Shaping a nanobody against ArsD

This site on ArsD, the trans-acting repressor of the bacterial arsenical resistance operon, poses a problem of mixed chemistry. Nonpolar side chains on its helices lie beside lysine, arginine and a partly polar loop, so a binder has to accommodate oily and charged groups within a small area. All structures and binding outcomes here come from computational prediction, and none has been measured.

Target sequence: MKVEFFDPPMCCSTGICGPSVDEKLVKVSENIDVLKKRGIEVERYMISQQPLKFRDNQEVYQLVKEKGKEVLPVTVVNEKVIKYGEYPTLEEIEKALGAE

Starting nanobody: QVQLVEYGGGSVQAGGYLRLSCVASGSTSSIIYMGWYRQAPGKERELVASIYSADGIYYADSVKGRFTISRDNAKNTVYLQMNSLKPEDTAVYYCAAFSEDDIPDLYWGQGTQVTVSS

Backbone model:
């Protein structure tokens, strides 16, 4: 069971950069902590830091190639894209994991 | 098409300094990412530093505080100032770039050798 996040360029993945807090990114970090505590493998890749990872999944590669950087973030569960353009909720991730 | 050429490699003693440059040519107007990777013999190529867009700068932990990446958009050139060099920094250094039109495909330079002796 593996969850992969393909992130847009950002100052940090936690959502805490300088004086402002991005509550969406904080929620993503909380959801990742929940998934990891359940023994699920979770990885994050940022296009500005690990661009080569965006070529490893063919569905992600084609989505990014066709739609450009605005398609990010893209979320992959067990090698299948489940959502793009915004982060999924924990419930959406759990549903995709159960559909296996 | 984008072509990348690296300059500035060489040999230096530990504690020394080098400055690398990478000049982009061809269809450069849509380049949104430039970065430096390195590869030591028998190791995987690893990201050293990158610039995304105007101000998205990233450094690998192993070089933070020692290396500085900068970009001159008028010259389509990216620089890597390498200070306090260590033998562990010995590698071939590669310039990489991608454009908005070719995301996520990278263009690569041919590489420049950096050797740091103790």
């Amino acid at each position: 069971m593996k969850v992969e996040f393909f992130d847009p360029p950002m100052c940090c993945s936690t959502g805490i950069c300088g004086p402002s807090v991005d509550e969406k990114l904080v929620k993503v970090s909380e959801n990742i902590d929940v998934l990891k505590k359940r023994g699920i493998e979770v990885e994050r890749y940022m296009i500005s830091q690990q661009p080569l990872k965006f070529r490893d999944n063919q569905e992600v590669y084609q989505l990014v190639k066709e739609k450009g950087k605005e398609v990010l973030p893209v979320t992959v569960v067990n090698e299948k894209v489940i959502k793009y353009g915004e982060y999924p909720t924990l419930e959406e991730i759990e549903k995709a994991l159960g559909a296996e | 098409q984008v072509q990348l050429v690296e300059y500035g490699g060489g040999s230096v003693q530990a504690g020394g300094y080098l400055r690398l440059s990478c000049v982009a040519s061809g269809s450069t107007s849509s380049i949104i990412y430039m970065g430096w990777y390195r590869q030591a013999p028998g190791k995987e190529r690893e990201l050293v530093a990158s610039i995304y867009s105007a101000d998205g700068i990233y450094y690998a932990d192993s070089v933070k505080g020692r290396f500085t990446i900068s970009r001159d958009n008028a010259k389509n050139t990216v620089y890597l100032q390498m200070n306090s060099l260590k033998p562990e920094d010995t590698a071939v250094y590669y310039c990489a770039a991608f454009s908005e039109d070719d995301i996520p495909d990278l263009y690569w330079g041919q590489g420049t050798q950096v050797t740091v002796s103790s």

Residues are numbered sequentially along each chain, without an antibody numbering scheme. At the start, the binder's CDR3 loop lies against target I47, P51, L52, Y61, V64, K65 and K69, while CDR2 meets target P9, S48 and Q49. Each design makes one or more swaps in the running best and is compared with it.

The first design, P104->Y in CDR3, ranks far lower than the start. The proline rests against target Y61, V64 and K65, whereas the tyrosine variant has no reliable placement. The large ring may not fit there.

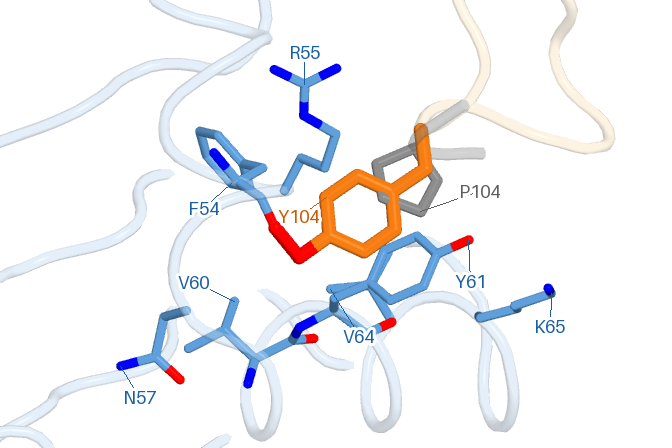
P104->Y near target Y61, V64 and K65, with the old side chain gray, the new one orange and target residues blue. Dashes in these pictures mark polar contacts in a single prediction; the discussion ignores those that don't recur across predictions.

D105->R, its CDR3 neighbour, underperforms badly in silico. The aspartate lies against target Y61, hydrogen-bonds to it and forms a salt bridge with target K65. The variant's position is uncertain, but putting a positive charge beside that lysine is a plausible cost.

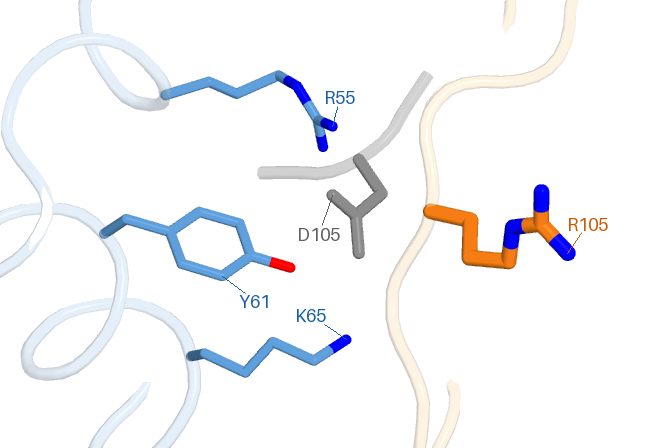
D105->R overlaid on the earlier pose, with target R55, Y61 and K65.

With P104->D, the design ranks much lower and yields no dependable complex. Proline's contacts with target Y61, V64 and K65 are largely nonpolar, and a carboxylate would probably pay heavily to shed its water in the same spot.

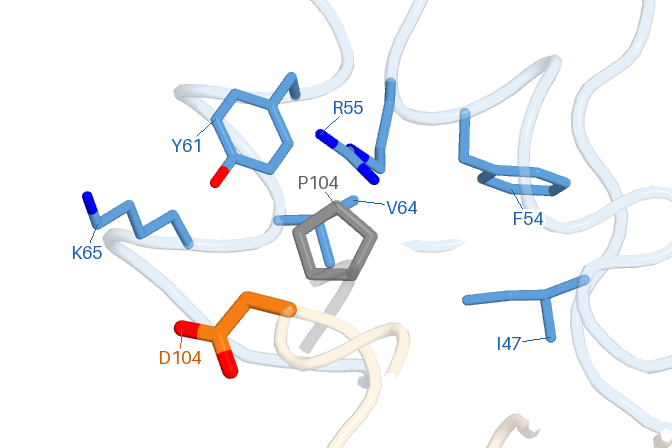
P104->D among target F54, Y61, V64 and K65.

S99->T in CDR3 ranks higher and becomes the running best. Neither side chain keeps contact with the target, so the contacts do not explain the gain. Branched threonine might help set the loop's shape.

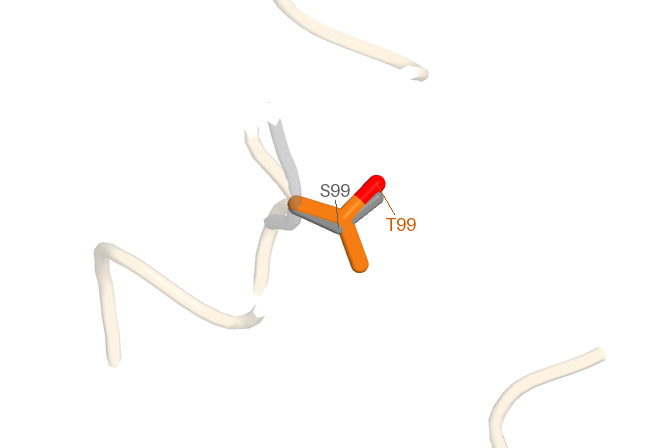
S99->T, with no target residue close enough to draw.

A design combining I32->L in CDR1 with P104->L and F106->L's reverse, L106->F, in CDR3 outperforms the running best in silico, and all three swaps are kept. Binder P104 touches target F54, Y61, V64 and K65 beforehand. Leucine gives up K65, keeps the others and reaches target I47 and P51, while its backbone hydrogen-bonds to target R55. At binder position 106, leucine meets only target L52, whereas phenylalanine also covers P51 and R55. Binder L32 just grazes target K69.

Elsewhere, binder D102 gains a salt bridge with target K65, binder F98 and I103 leave target I47, and binder D105 stops pressing on target Y61. Fuller coverage of the nonpolar patch is a likely reason for the gain, though no single swap can take the credit.

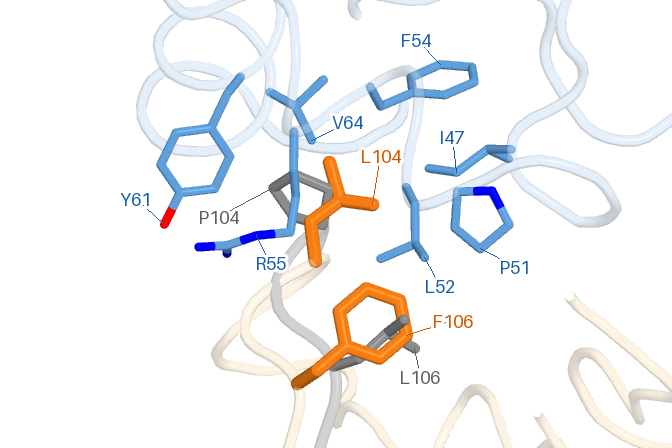
P104->L and L106->F with target I47, P51, L52, F54, R55, Y61 and V64.

Together, Y52->L in CDR2, L104->V and F106->M rank far lower. Binder Y52 spans target P9, I47 and S48, but leucine retains only P9. Valine at 104 touches target Y61, V64 and K65, losing I47, P51, F54 and the backbone bond to R55. Methionine at 106 keeps only target P51. Binder F98 and D105 regain their earlier packing, while binder Y33 loses target P51. The thinner coverage at all three swapped positions probably accounts for the drop.

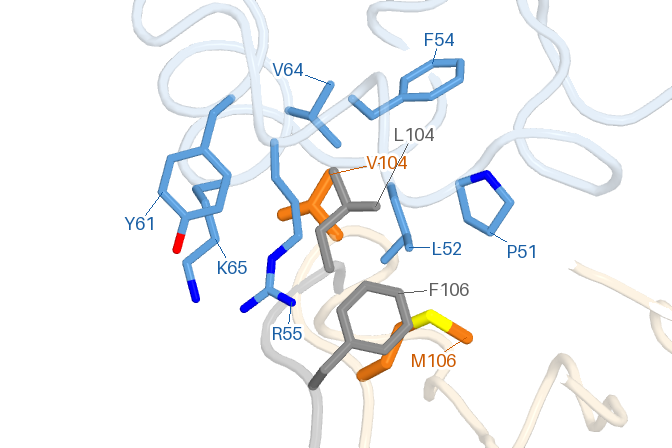
L104->V and F106->M with target P51, L52, F54, R55, Y61 and V64.

Pairing I103->W with F106->Y underperforms by a wide margin in silico. Binder I103 sits against target V64 and K69, and binder F106 against target P51, L52 and R55. The variant cannot be placed with confidence, so crowding by tryptophan and an awkwardly buried tyrosine hydroxyl are only possibilities.

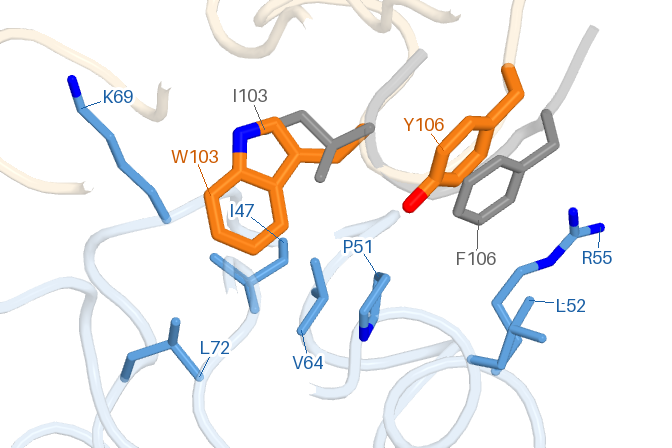
I103->W and F106->Y with target P51, L52, R55, V64 and K69.

Y52->H on its own ranks lower. Histidine keeps target S48 but loses P9 and I47, which suggests that a smaller, more polar ring covers those nonpolar residues poorly. Binder D55 now touches and hydrogen-bonds to target S48, while binder I103 loses target V64 and binder F106 loses target R55.

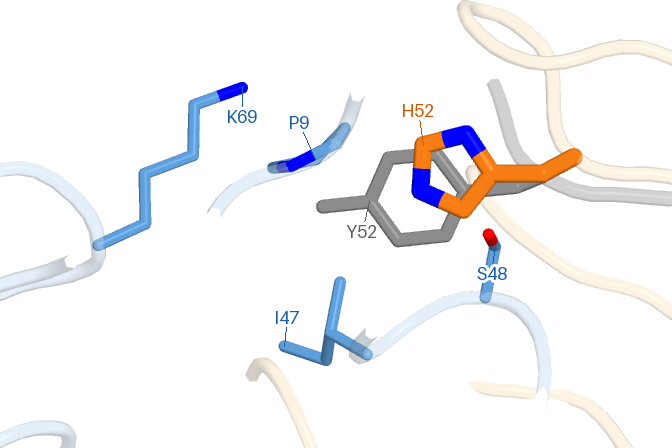
Y52->H beside target P9, I47 and S48.

The design carrying L32->D in CDR1 ranks lower. Where leucine only brushes target K69, aspartate forms a salt bridge with it, so the contacts alone do not explain the result. An ion pair may fail to repay the cost of stripping water from its charges, or the loop may prefer a nonpolar residue here.

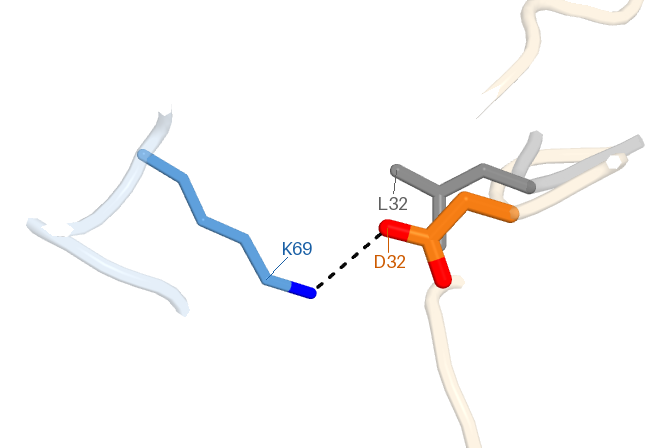
L32->D beside target K69.

D102->E with I103->P ranks far below the running best. Binder D102 pairs with target K65, and binder I103 contacts target V64 and K69, but no trustworthy arrangement emerges after the swaps. Proline restricts the backbone and could distort CDR3, although this design cannot separate the two changes.

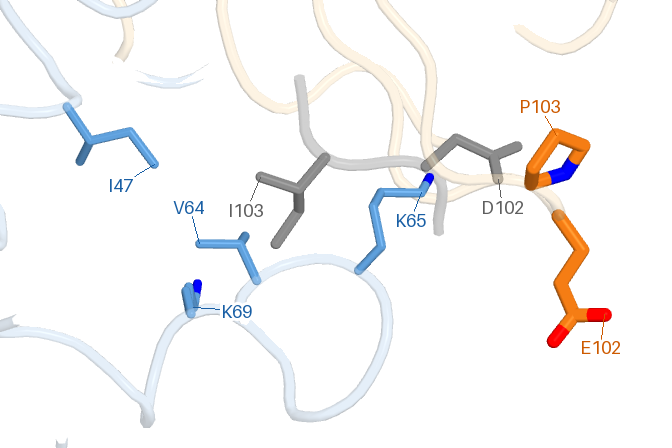
D102->E and I103->P overlaid on the earlier pose, with target V64, K65 and K69.

The combination of I103->E, L104->K and F106->D greatly underperforms in silico. The original residues cover target I47, P51, L52, F54, Y61 and V64, and the variant has no reliable pose. Although target lysines and an arginine lie close by, charged replacements probably suit this mostly oily surface poorly.

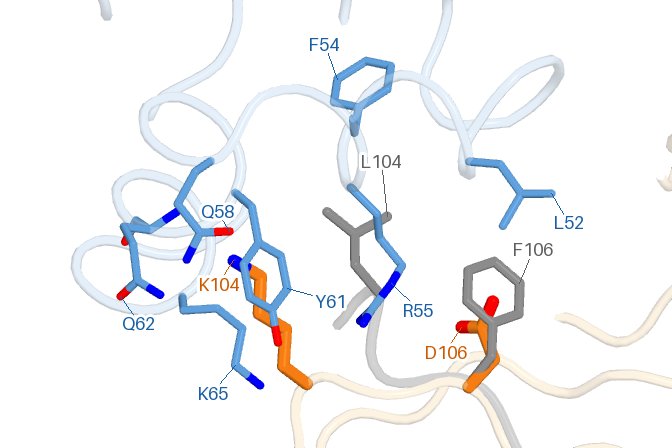
L104->K and F106->D overlaid on the earlier pose, with target L52, F54, R55 and Y61.

S50->Q in CDR2 ranks much lower. The serine hydrogen-bonds to the backbone of target S48, a bond that requires close approach. The variant's placement is uncertain, and glutamine, though also able to hydrogen-bond, may be too long for the gap.

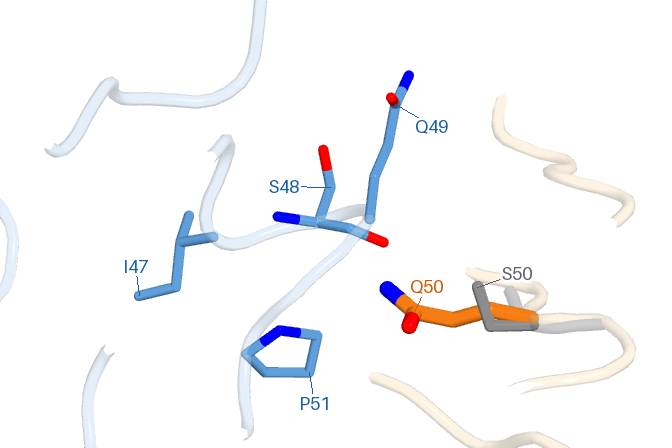
S50->Q overlaid on the earlier pose, with target I47, S48, Q49 and P51.

M34->I in CDR1 outperforms the running best in silico and is carried forward. Neither residue makes lasting contact with the target. This position usually faces a nanobody's core, so better internal support is possible, but the contacts offer no explanation.

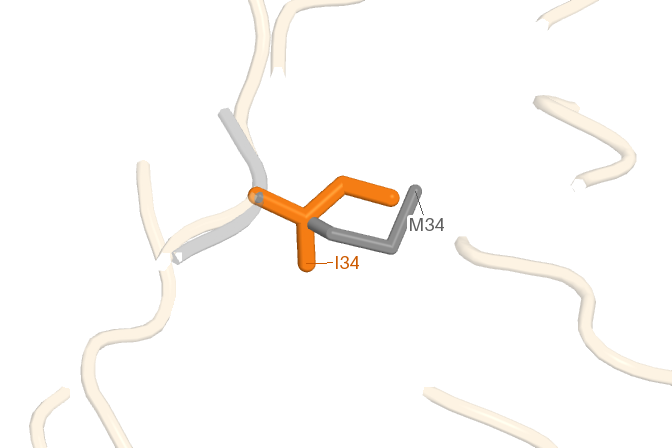
M34->I, with no target residue near enough to show.

G56->M in CDR2 together with D102->E ranks higher, and both swaps join the running best. Glycine has no steady hold on the target, whereas methionine lays its nonpolar side chain on target P9. Glutamate at 102 loses aspartate's salt bridge to target K65, and binder D105 loses one to target R55. The added packing may outweigh those ion pairs, though neither swap is tested alone.

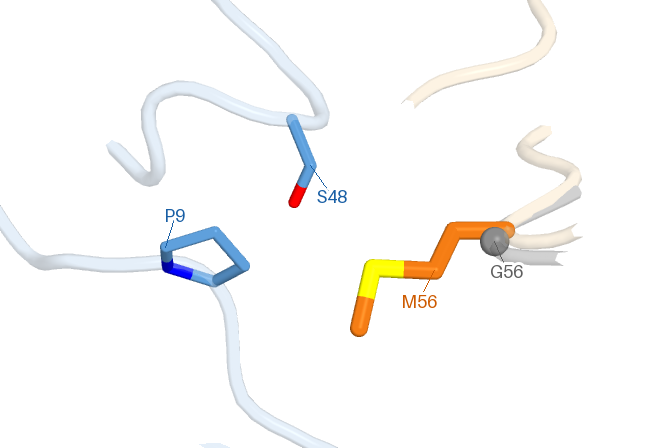
G56->M near target P9 and S48.

A design with Y52->T and F106->I ranks far lower. The original rings cover target P9, I47 and S48 on one side and target P51, L52 and R55 on the other. No dependable complex results, and the smaller, branched replacements presumably cannot span the same surfaces.

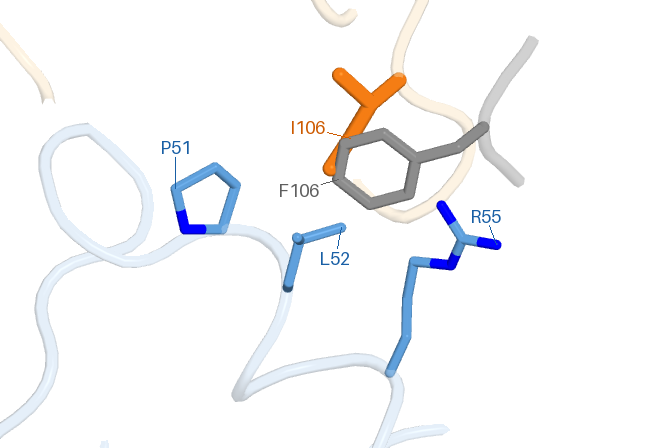
F106->I beside target P51, L52 and R55.

Y52->H, now made in a binder that carries I34, M56 and E102, underperforms sharply in silico. Tyrosine still contacts target P9, I47 and S48, but this time the histidine variant cannot be reliably positioned. The drop is larger than before, which suggests that a swap's cost depends on the surrounding sequence.

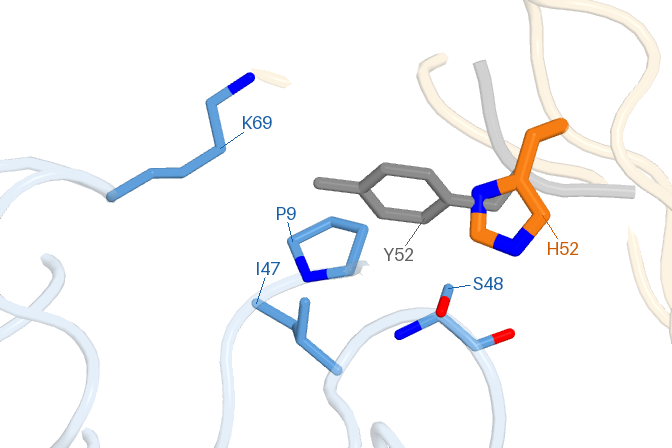
Y52->H overlaid on the earlier pose, with target P9, I47 and S48.

Y52->W ranks about level, and the running best keeps its tyrosine. Tryptophan preserves the contacts with target P9, I47 and S48, although binder F106 loses target R55. Set beside histidine, and the leucine and threonine tried in combinations, this suggests that a large aromatic surface matters more than the tyrosine hydroxyl.

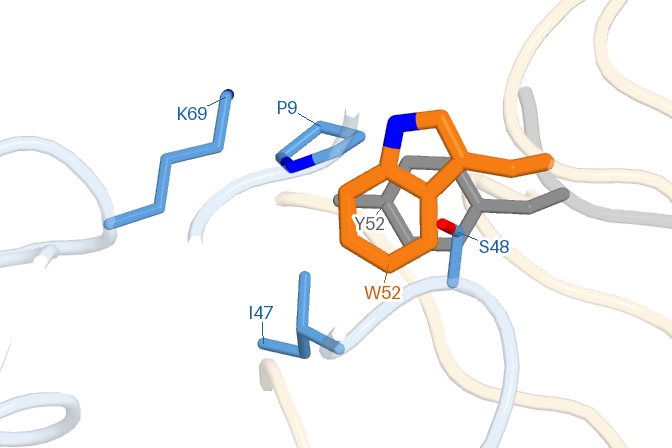
Y52->W beside target P9, I47 and S48.

The overall best design carries I32->L, M34->I, G56->M, S99->T, D102->E, P104->L and L106->F. It ranks far higher than the start, and its interface is predicted with confidence.

Its sequence: QVQLVEYGGGSVQAGGYLRLSCVASGSTSSILYIGWYRQAPGKERELVASIYSADMIYYADSVKGRFTISRDNAKNTVYLQMNSLKPEDTAVYYCAAFTEDEILDFYWGQGTQVTVSS

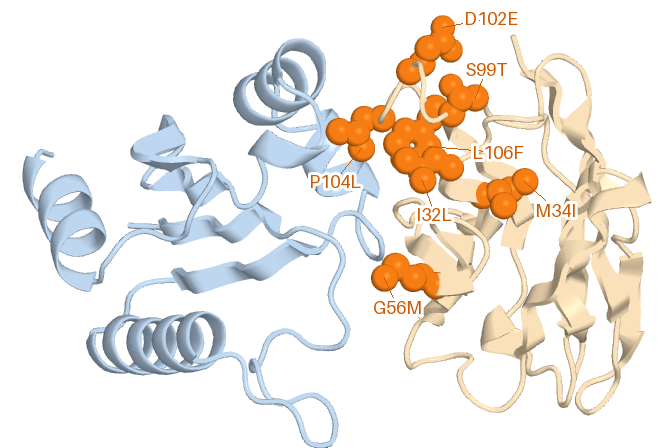
The whole final complex, with the target pale blue, the binder pale orange and side chains that differ from the start as orange spheres.

The predictions favor a binder that covers this site with well-fitted nonpolar side chains. In CDR3, that means leucine at 104 against target I47, P51, F54, Y61 and V64, phenylalanine at 106 across target P51, L52 and R55, and isoleucine at 103 beside target V64 and K69. In CDR2, they favor tyrosine or tryptophan at 52 over target P9, I47 and S48, with methionine at 56 also reaching P9. The support for binder positions 56, 103 and 106, and for leucine at 104, comes from combined swaps. Around this core, binder Y33 and F98 meet target P51, binder Y37 and W108 meet target L52, and binder Y58 meets target Q49, though none of these is varied.

Among polar binder residues, the predictions favor keeping the small serine at 50 and the aspartate at 105, which hydrogen-bonds to target Y61. They disfavor arginine at 105, tyrosine or aspartate at 104, smaller side chains at 52, and charges across the nonpolar stretch of CDR3. Salt bridges alone are a poor guide here, since one design gains an ion pair and ranks lower while another gives some up and ranks higher.